# Designing a nanobody against a Prosthecochloris acetyltransferase

The target was ribosomal-protein-alanine N-acetyltransferase from Prosthecochloris: MNFSGGSGKEDADEASGLLGMRRAELADLGFLCDLEQQAFTSDLISSRSWRRFITLGRVFVCEAAAARCAAAVLLTRKGSAKSRLYSFAVDPAMRGKGVGYRCLRQLLILELNSGRTVVKLEVSERNSAALALYRKAGFKEVDRREGYYQDGTSAIRMSLDLSCFS

The starting nanobody, numbered sequentially along its chain, was: QVQLQESGGGLVQPGGSLRLSCAASGRIDEDDNMSWFRQAPGKEREFVAVAFRDGGITFYADSVQGRFTVSRDDAKNTVYLQMNSLKPEDTAVYYCAIGEFPFRTASIDYWGQGTQVTVSS

Modelled complex:
């Protein structure tokens, strides 16, 4: 399940802005919790477990100058060549400015440079903004769990081969 | 190809304890995690706890943090859930689960049949 969608509109003025992906720190917890609360349905993770995610270096924050604009959670097993993107969320105030796509690309470059060969994720079929974002980045649907959620919504599994990433 | 067998459920008074186990038969993918979910009557199945294959890394739902402990024995392909300080709100069918993305029901590849836990005076 994706906690929030990506950009619905690419903004060429924001494309030249300084964006950086960094590991989250405990000081980011308030920002991360605010993003998660906007997306809550059934994936409840304790605040102690959030601190564990941050401490393990599995949470990333994307920044433009002084503004935090997006966050990602990776559940990659140590030693695996497969990166597992659990969630990617863009601050609602930053939506529609092309920031989501650019932040996602920074994350993918980071994972490629870490020796990963593929990135895997799951997303609800109803999350059209996230689907559009992932397809734009080159993710392809590799599996679908039809009618899995109580409302009949399917879960879509997607994969990106990093050896072809450019 | 993977079959999951839960055990250890039952009836317990508030404040009591239970220990659930789940043995997996067949081959578990090296990227799969073992987790627990539960489903109370009239509710959706929800995440409870996960034991990652990575050296005992664990995560818990807010509602059980500090009361439940998940662990795994990789030699036996078995995951355990120690449930302490049980509350009536913990009454549910508890399911063992295996999958790469353990927090979401849609992400689970294999489910057990479930074991009933009832907390009632």
């Amino acid at each position: 399940m994706n906690f929030s969608g990506g950009s619905g509109k690419e903004d060429a003025d924001e494309a030249s802005g300084l964006l950086g992906m960094r590991r989250a720190e405990l000081a980011d917890l308030g920002f991360l919790c605010d993003l998660e609360q906007q997306a809550f349905t059934s994936d409840l993770i304790s605040s102690r477990s959030w601190r564990r995610f941050i401490t393990l270096g599995r949470v990333f924050v994307c920044e433009a100058a002084a503004a935090r604009c997006a966050a990602a959670v990776l559940l990659t097993r140590k030693g695996s060549a497969k990166s597992r993107l659990y969630s990617f969320a863009v601050d609602p105030a930053m939506r529609g400015k092309g920031v989501g796509y650019r932040c996602l690309r920074q994350l993918l470059i980071l994972e490629l440079n870490s020796g990963r060969t593929v990135v895997k994720l799951e997303v609800s079929e109803r999350n059209s903004a996230a689907l559009a974002l992932y397809r734009k980045a080159g993710f392809k649907e590799v599996d679908r769990r039809e009618g899995y959620y109580q409302d009949g919504t399917s879960a879509i599994r997607m994969s990106l081969d990093l050896s072809c990433f450019s | 190809q993977v079959q999951l067998q839960e055990s250890g459920g039952g009836l317990v008074q508030p404040g009591g304890s239970l220990r659930l186990s789940c043995a997996a038969s067949g081959r578990i993918d090296e990227d799969d995690n073992m987790s627990w979910f539960r489903q109370a009557p009239g509710k959706e199945r929800e995440f409870v706890a996960v034991a990652f294959r990575d050296g005992g890394i664990t995560f818990y739902a807010d509602s059980v943090q500090g009361r439940f402990t998940v662990s795994r024995d990789d030699a036996k392909n078995t995951v355990y859930l120690q449930m302490n300080s049980l509350k009536p709100e913990d009454t549910a069918v508890y399911y063992c689960a295996i999958g790469e993305f353990p927090f979401r029901t849609a992400s689970i590849d294999y489910w057990g049949q479930g074991t009933q836990v009832t907390v009632s005076s």

All structures and outcomes here are model predictions, so experiments might show something different.

## CDR3 and the neighboring loops

The first step put alanine in place of Glu100, tryptophan in place of Phe103 and asparagine in place of Arg104, all in CDR3. The modelled interaction got much weaker. Glu100 had formed salt bridges with target Arg84 and Lys120, Phe103 had rested against target Ile45, Phe53, Leu75 and Tyr86, and Arg104 had hydrogen-bonded to the Tyr86 backbone. The variant could not be placed reliably, leaving the cause unresolved, and the starting nanobody remained the working design.

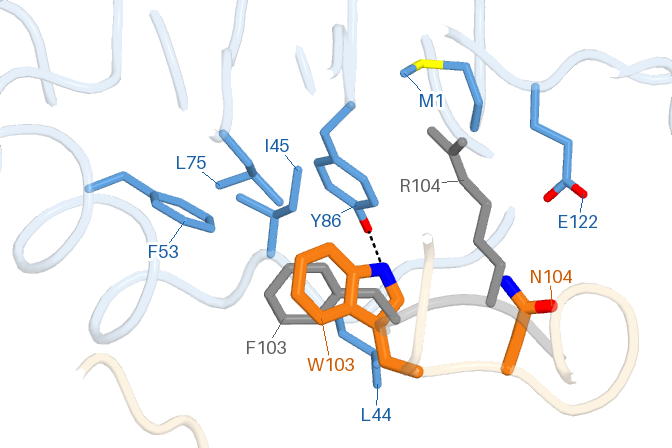
Tryptophan in place of Phe103 and asparagine in place of Arg104, with old side chains gray, new ones orange and target residues, including Ile45, Phe53 and Tyr86, blue. Here and below, any dashes link polar atoms that lie close in one sampled model; a bond that most other predictions lack is treated as absent in the text.

Next came glutamine in place of Gly55 in CDR2 and arginine in place of Thr105 in CDR3. The pair was predicted to improve binding and was kept. Position 55 made no lasting contact either way. Thr105 had leaned on target Tyr148 and hydrogen-bonded to it through its own backbone, whereas arginine bonded to the tyrosine's backbone. Its long polar side chain may have helped, but neither replacement was tested alone.

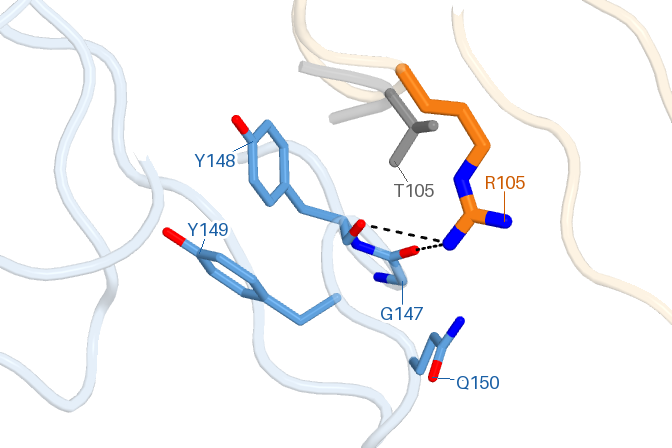
Arginine in place of Thr105, with target Tyr148, Tyr149 and Gln150.

With tyrosine in place of Asp32 in CDR1, the nanobody ranked higher and became the working design. Neither residue touched the target consistently, and binder Arg104 lost its bond to target Tyr86, so the contacts did not explain the gain.

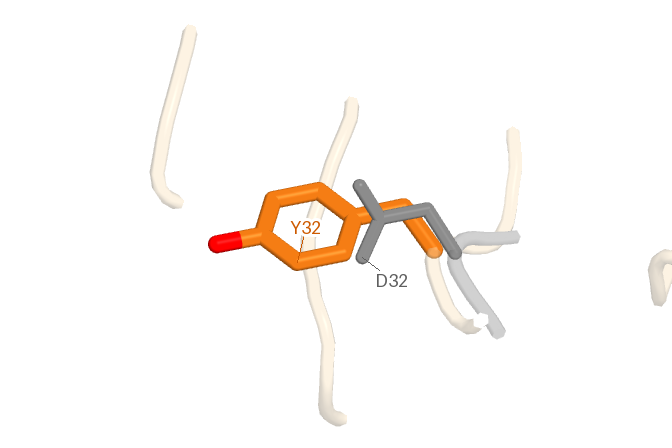
Tyrosine in place of Asp32, with no target residue near enough to draw.

Asparagine in place of Asp29 in CDR1, with serine in place of Phe103, left the nanobody far less likely to bind, by the model. The aspartate had paired with target Lys82, and the phenylalanine had lain against target Phe53 and Tyr86. Losing the charge, the ring or both could explain why no dependable pose emerged. Both replacements were dropped.

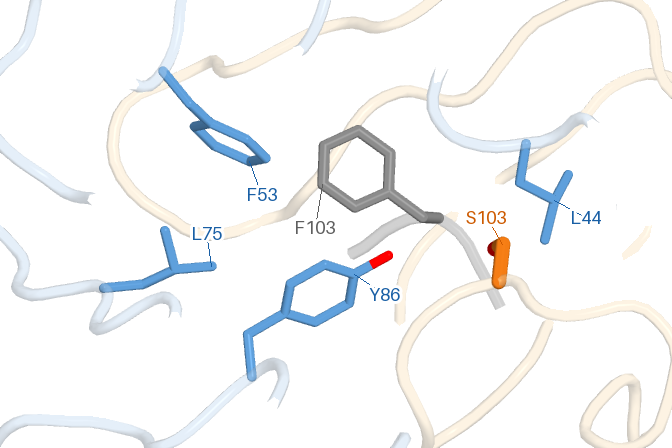
Serine in place of Phe103, with target Phe53, Leu75 and Tyr86.

The following step combined serine in place of Asp29, aspartate in place of Glu30 and, in CDR2, alanine in place of Ile57. It ranked much lower and was discarded. Ser29 lost the salt bridge to target Lys82, and the shorter Asp30 kept only a backbone hydrogen bond to target Arg77, giving up another bridge. Alanine merely grazed target Leu56, which isoleucine had rested on. The lost charge pairs were plausible causes, though not isolated.

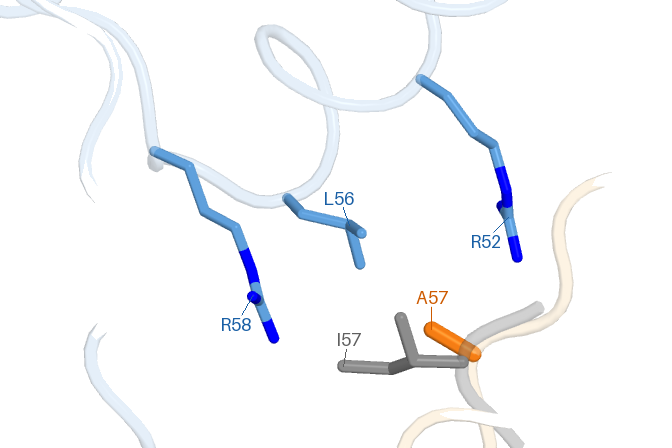
Alanine in place of Ile57, with target Arg52, Leu56 and Arg58.

## CDR3 along the target's strands

Glutamate in place of Asp109, late in CDR3, was predicted to impair binding and was not kept. Both acids bridged to target Arg145 and Arg157, but elsewhere binder Asp29 lost target Lys82. In this pose, the extra carbon may have nudged the nanobody out of position.

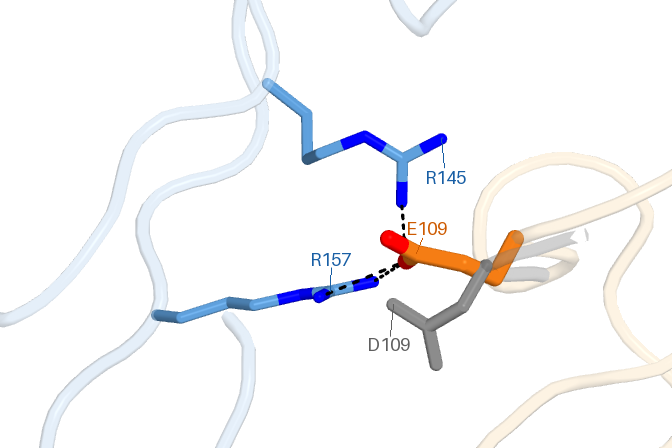
Glutamate in place of Asp109, with target Arg145 and Arg157.

A variant with aspartate in place of Phe101 and leucine in place of Ala106 was expected to be a far weaker binder. Phe101 had covered target Arg84, Tyr86, Lys120, Leu121 and Glu122, while Ala106 had nestled against target Tyr148 and Tyr149. An acid beside Glu122 could be repelled, and leucine could crowd the tyrosines, but the new pose was too uncertain to tell. The working design stood.

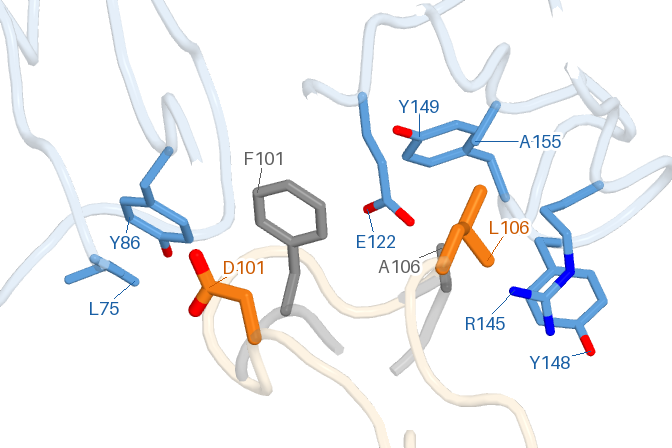
Aspartate in place of Phe101 and leucine in place of Ala106, laid onto the earlier pose, with target Tyr86, Glu122, Tyr148 and Tyr149.

Alanine in place of Gly99, early in CDR3, made the modelled interaction much weaker and was rejected. Neither residue held a target contact. However, binder Phe101 picked up target Leu75 and Thr76, while binder Glu30 lost its bridge to target Arg77 and Asp31 its bond to target Ser80. Glycine permits backbone shapes that alanine resists, so the added methyl may have reshaped the loop.

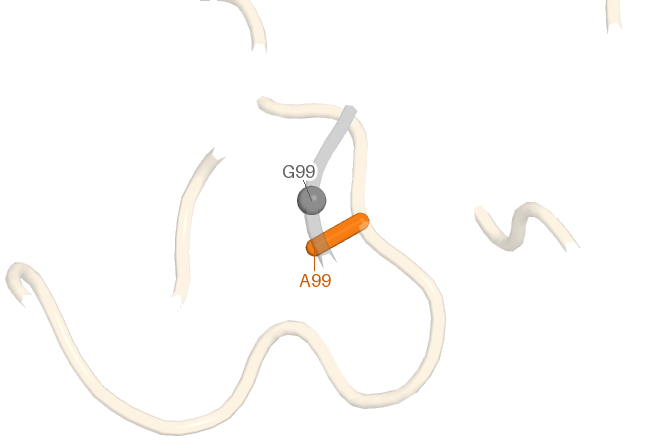
Alanine in place of Gly99, with no target residue within drawing range.

Then came alanine in place of Ile57, tryptophan in place of Glu100 and glutamate in place of Asp109. Together they were predicted to improve binding, giving a new working design with a shifted pose. Glu100 had bridged to target Arg84 and Lys120. Tryptophan lay against both and also reached Tyr86, Leu121, Glu122 and Arg157, a surface whose long side chains and aromatic ring can suit a broad indole.

Binder Glu109 kept target Arg145 and touched Tyr148, Ala57 only brushed target Leu56, and Asp29 switched from target Lys82 to Arg145 and Arg157. Because the other two replacements had appeared in lower-ranking variants, tryptophan was the likeliest driver, although it was never tested alone.

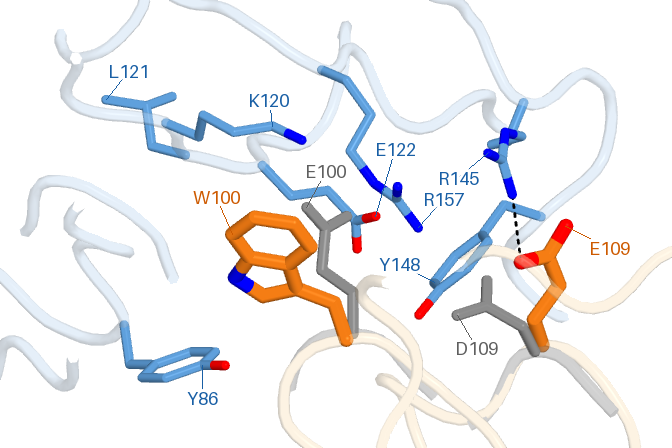
Tryptophan in place of Glu100 and glutamate in place of Asp109, with the old binder laid onto the new pose and target Tyr86, Lys120, Glu122, Arg145 and Arg157.

## The acidic patch and CDR2

Phenylalanine in place of Arg104 ranked far lower and was set aside. In the shifted pose, arginine had formed a salt bridge with target Glu36, bonded to the backbone of Asp43 and lain along Phe40 and Ile45. Phenylalanine only touched target Asp43 and Tyr86. A neutral ring can supply neither the charge nor the hydrogen bond, which probably explained the large drop.

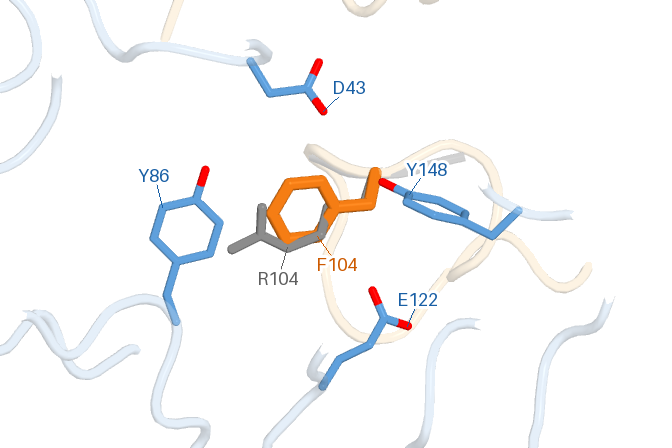
Phenylalanine in place of Arg104, with the old binder laid onto the new pose and target Asp43 and Tyr86.

With aspartate in place of Arg53 in CDR2 and valine in place of Ser107 in CDR3, the nanobody was less likely to bind, by the model. Asp53 removed a like-charge encounter with target Arg77 and bridged to Arg84, but binder Asp54 lost its bonds to target Arg84 and Tyr86. Valine kept serine's backbone bond to target Tyr148 and added side-chain contact. The new acid may simply have displaced its neighbor. Neither replacement was carried forward.

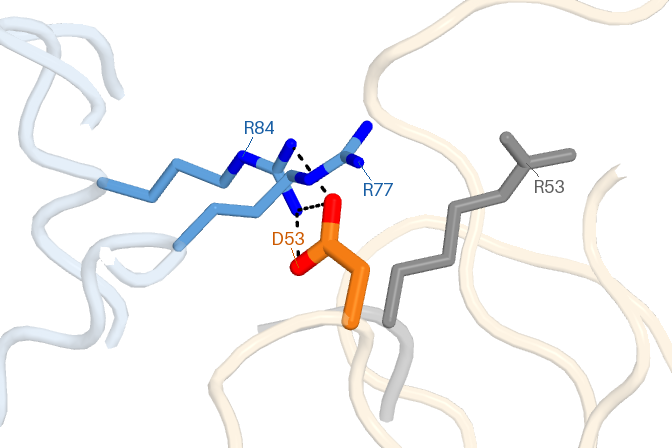
Aspartate in place of Arg53, with target Arg77 and Arg84.

## CDR1 and CDR2 across the target's face

Another step introduced glycine in place of Asp29, threonine in place of Asn33 and leucine in place of Phe59. The modelled interaction became much weaker, and the variant was dropped. Gly29 lost the bridges to target Arg145 and Arg157, and Thr33 lost asparagine's hydrogen bond to target Tyr86. In CDR2, Phe59 had spanned Ser49, Arg52 and Phe53 on a target helix, where leucine reached only Phe53. The pose also moved, and any of these losses could have contributed.

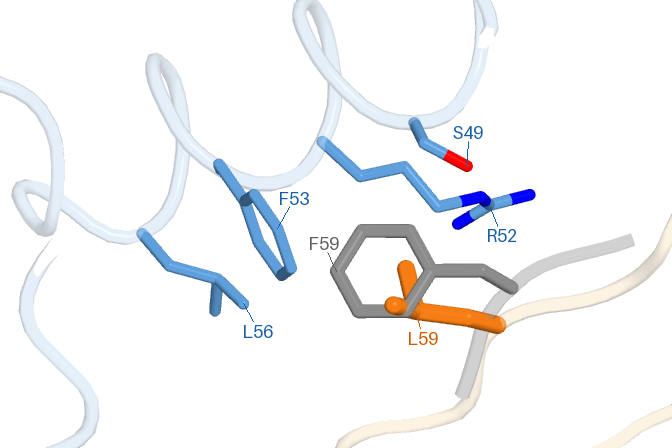
Leucine in place of Phe59, with target Ser49, Arg52, Phe53 and Leu56.

Leucine in place of Asn33 and tryptophan in place of Gln55 were predicted to impair binding severely, and were not kept. The two amides had hydrogen-bonded to target Tyr86 and the Thr76 backbone, respectively. Leucine hardly met Tyr86, while tryptophan settled against target Leu56, Arg58 and Leu75. The added nonpolar contact apparently did not make up for the lost bonds.

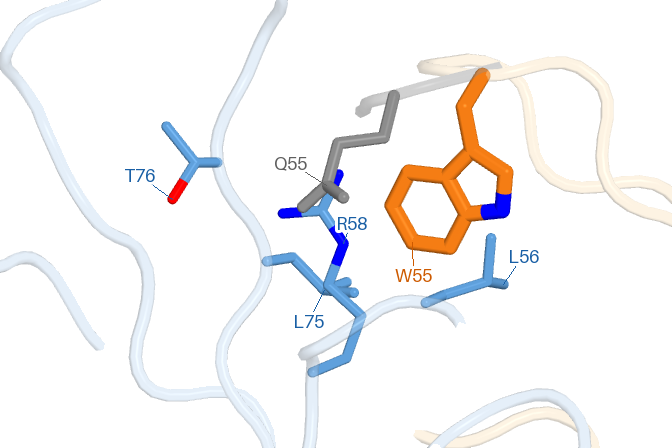
Tryptophan in place of Gln55, with target Leu56, Arg58, Leu75 and Thr76.

Glutamine in place of Asp31, lysine in place of Arg105 and valine in place of Glu109 gave what was expected to be a weaker binder. Lysine preserved arginine's contacts, now with target Asp43. Gln31 traded bridges to target Arg84 and Lys120 for a backbone bond to Arg84, and Val109 lost the bridge to target Arg145. Neutralizing the two acids was the more likely cause, and the working design stayed unchanged.

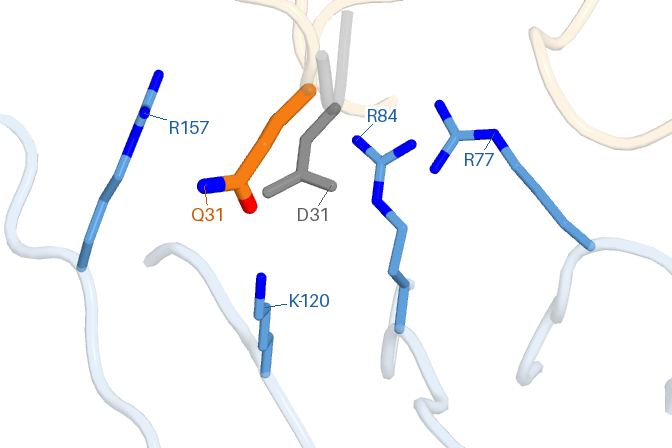
Glutamine in place of Asp31, with target Arg77, Arg84, Lys120 and Arg157.

Arginine in place of both Gln55 and Phe103 ranked much lower and was rejected. Gln55 had bonded to the backbone of target Thr76, and Phe103 had rested on target Ile45 and Phe53. A charge would be poorly suited to that nonpolar patch, though without a trustworthy pose this remained an inference.

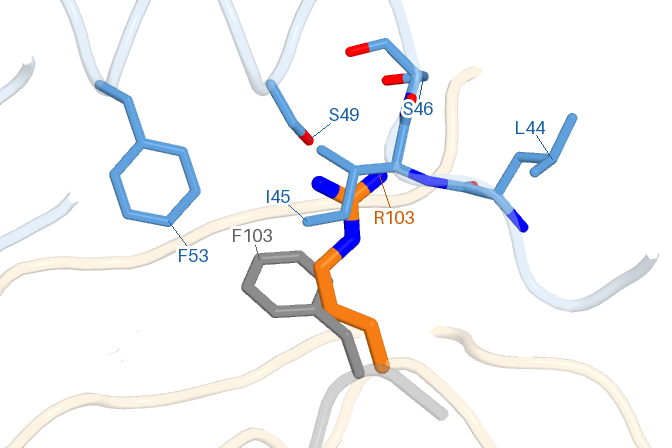
Arginine in place of Phe103, laid onto the earlier pose, with target Leu44, Ile45 and Phe53.

## The whole interface

The best design carried Tyr32, Gln55, Ala57, Trp100, Arg105 and Glu109. It had a confidently modelled interface and ranked far above the start.

Its sequence was: QVQLQESGGGLVQPGGSLRLSCAASGRIDEDYNMSWFRQAPGKEREFVAVAFRDQGATFYADSVQGRFTVSRDDAKNTVYLQMNSLKPEDTAVYYCAIGWFPFRRASIEYWGQGTQVTVSS

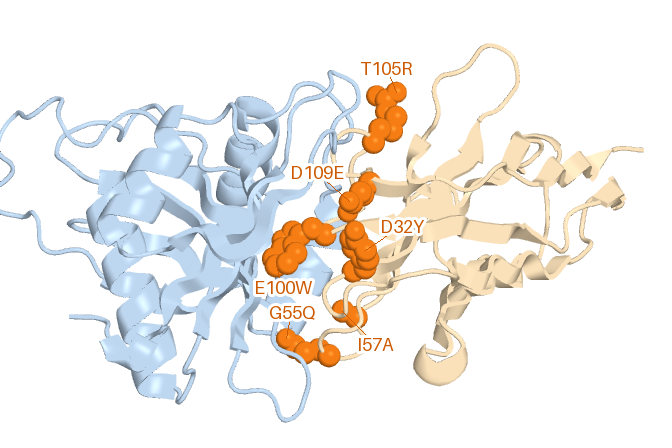
The final complex, with the target pale blue, the binder pale orange and side chains that differ from the start as orange spheres.

The predictions favored an aromatic center: binder Trp100 across the target strands around Tyr86, Phe101 and Phe103 on target Ile45 and Phe53, and Phe59 against the neighboring helix. Around it they favored matched charges, with binder Arg104 and Arg105 facing target Glu36 and Asp43, and acids at binder positions 29, 31, 54 and 109 facing target Arg84, Lys120, Arg145 and Arg157. Binder Asn33 and Gln55 added hydrogen bonds to target Tyr86 and Thr76.

The clearest things to avoid, each tested alone, were phenylalanine in place of Arg104 and, in the earlier pose, alanine in place of Gly99. Variants that replaced Phe103, neutralized the CDR1 acids at 29 or 31, or removed the amide at 33 also ranked lower, though always alongside other replacements.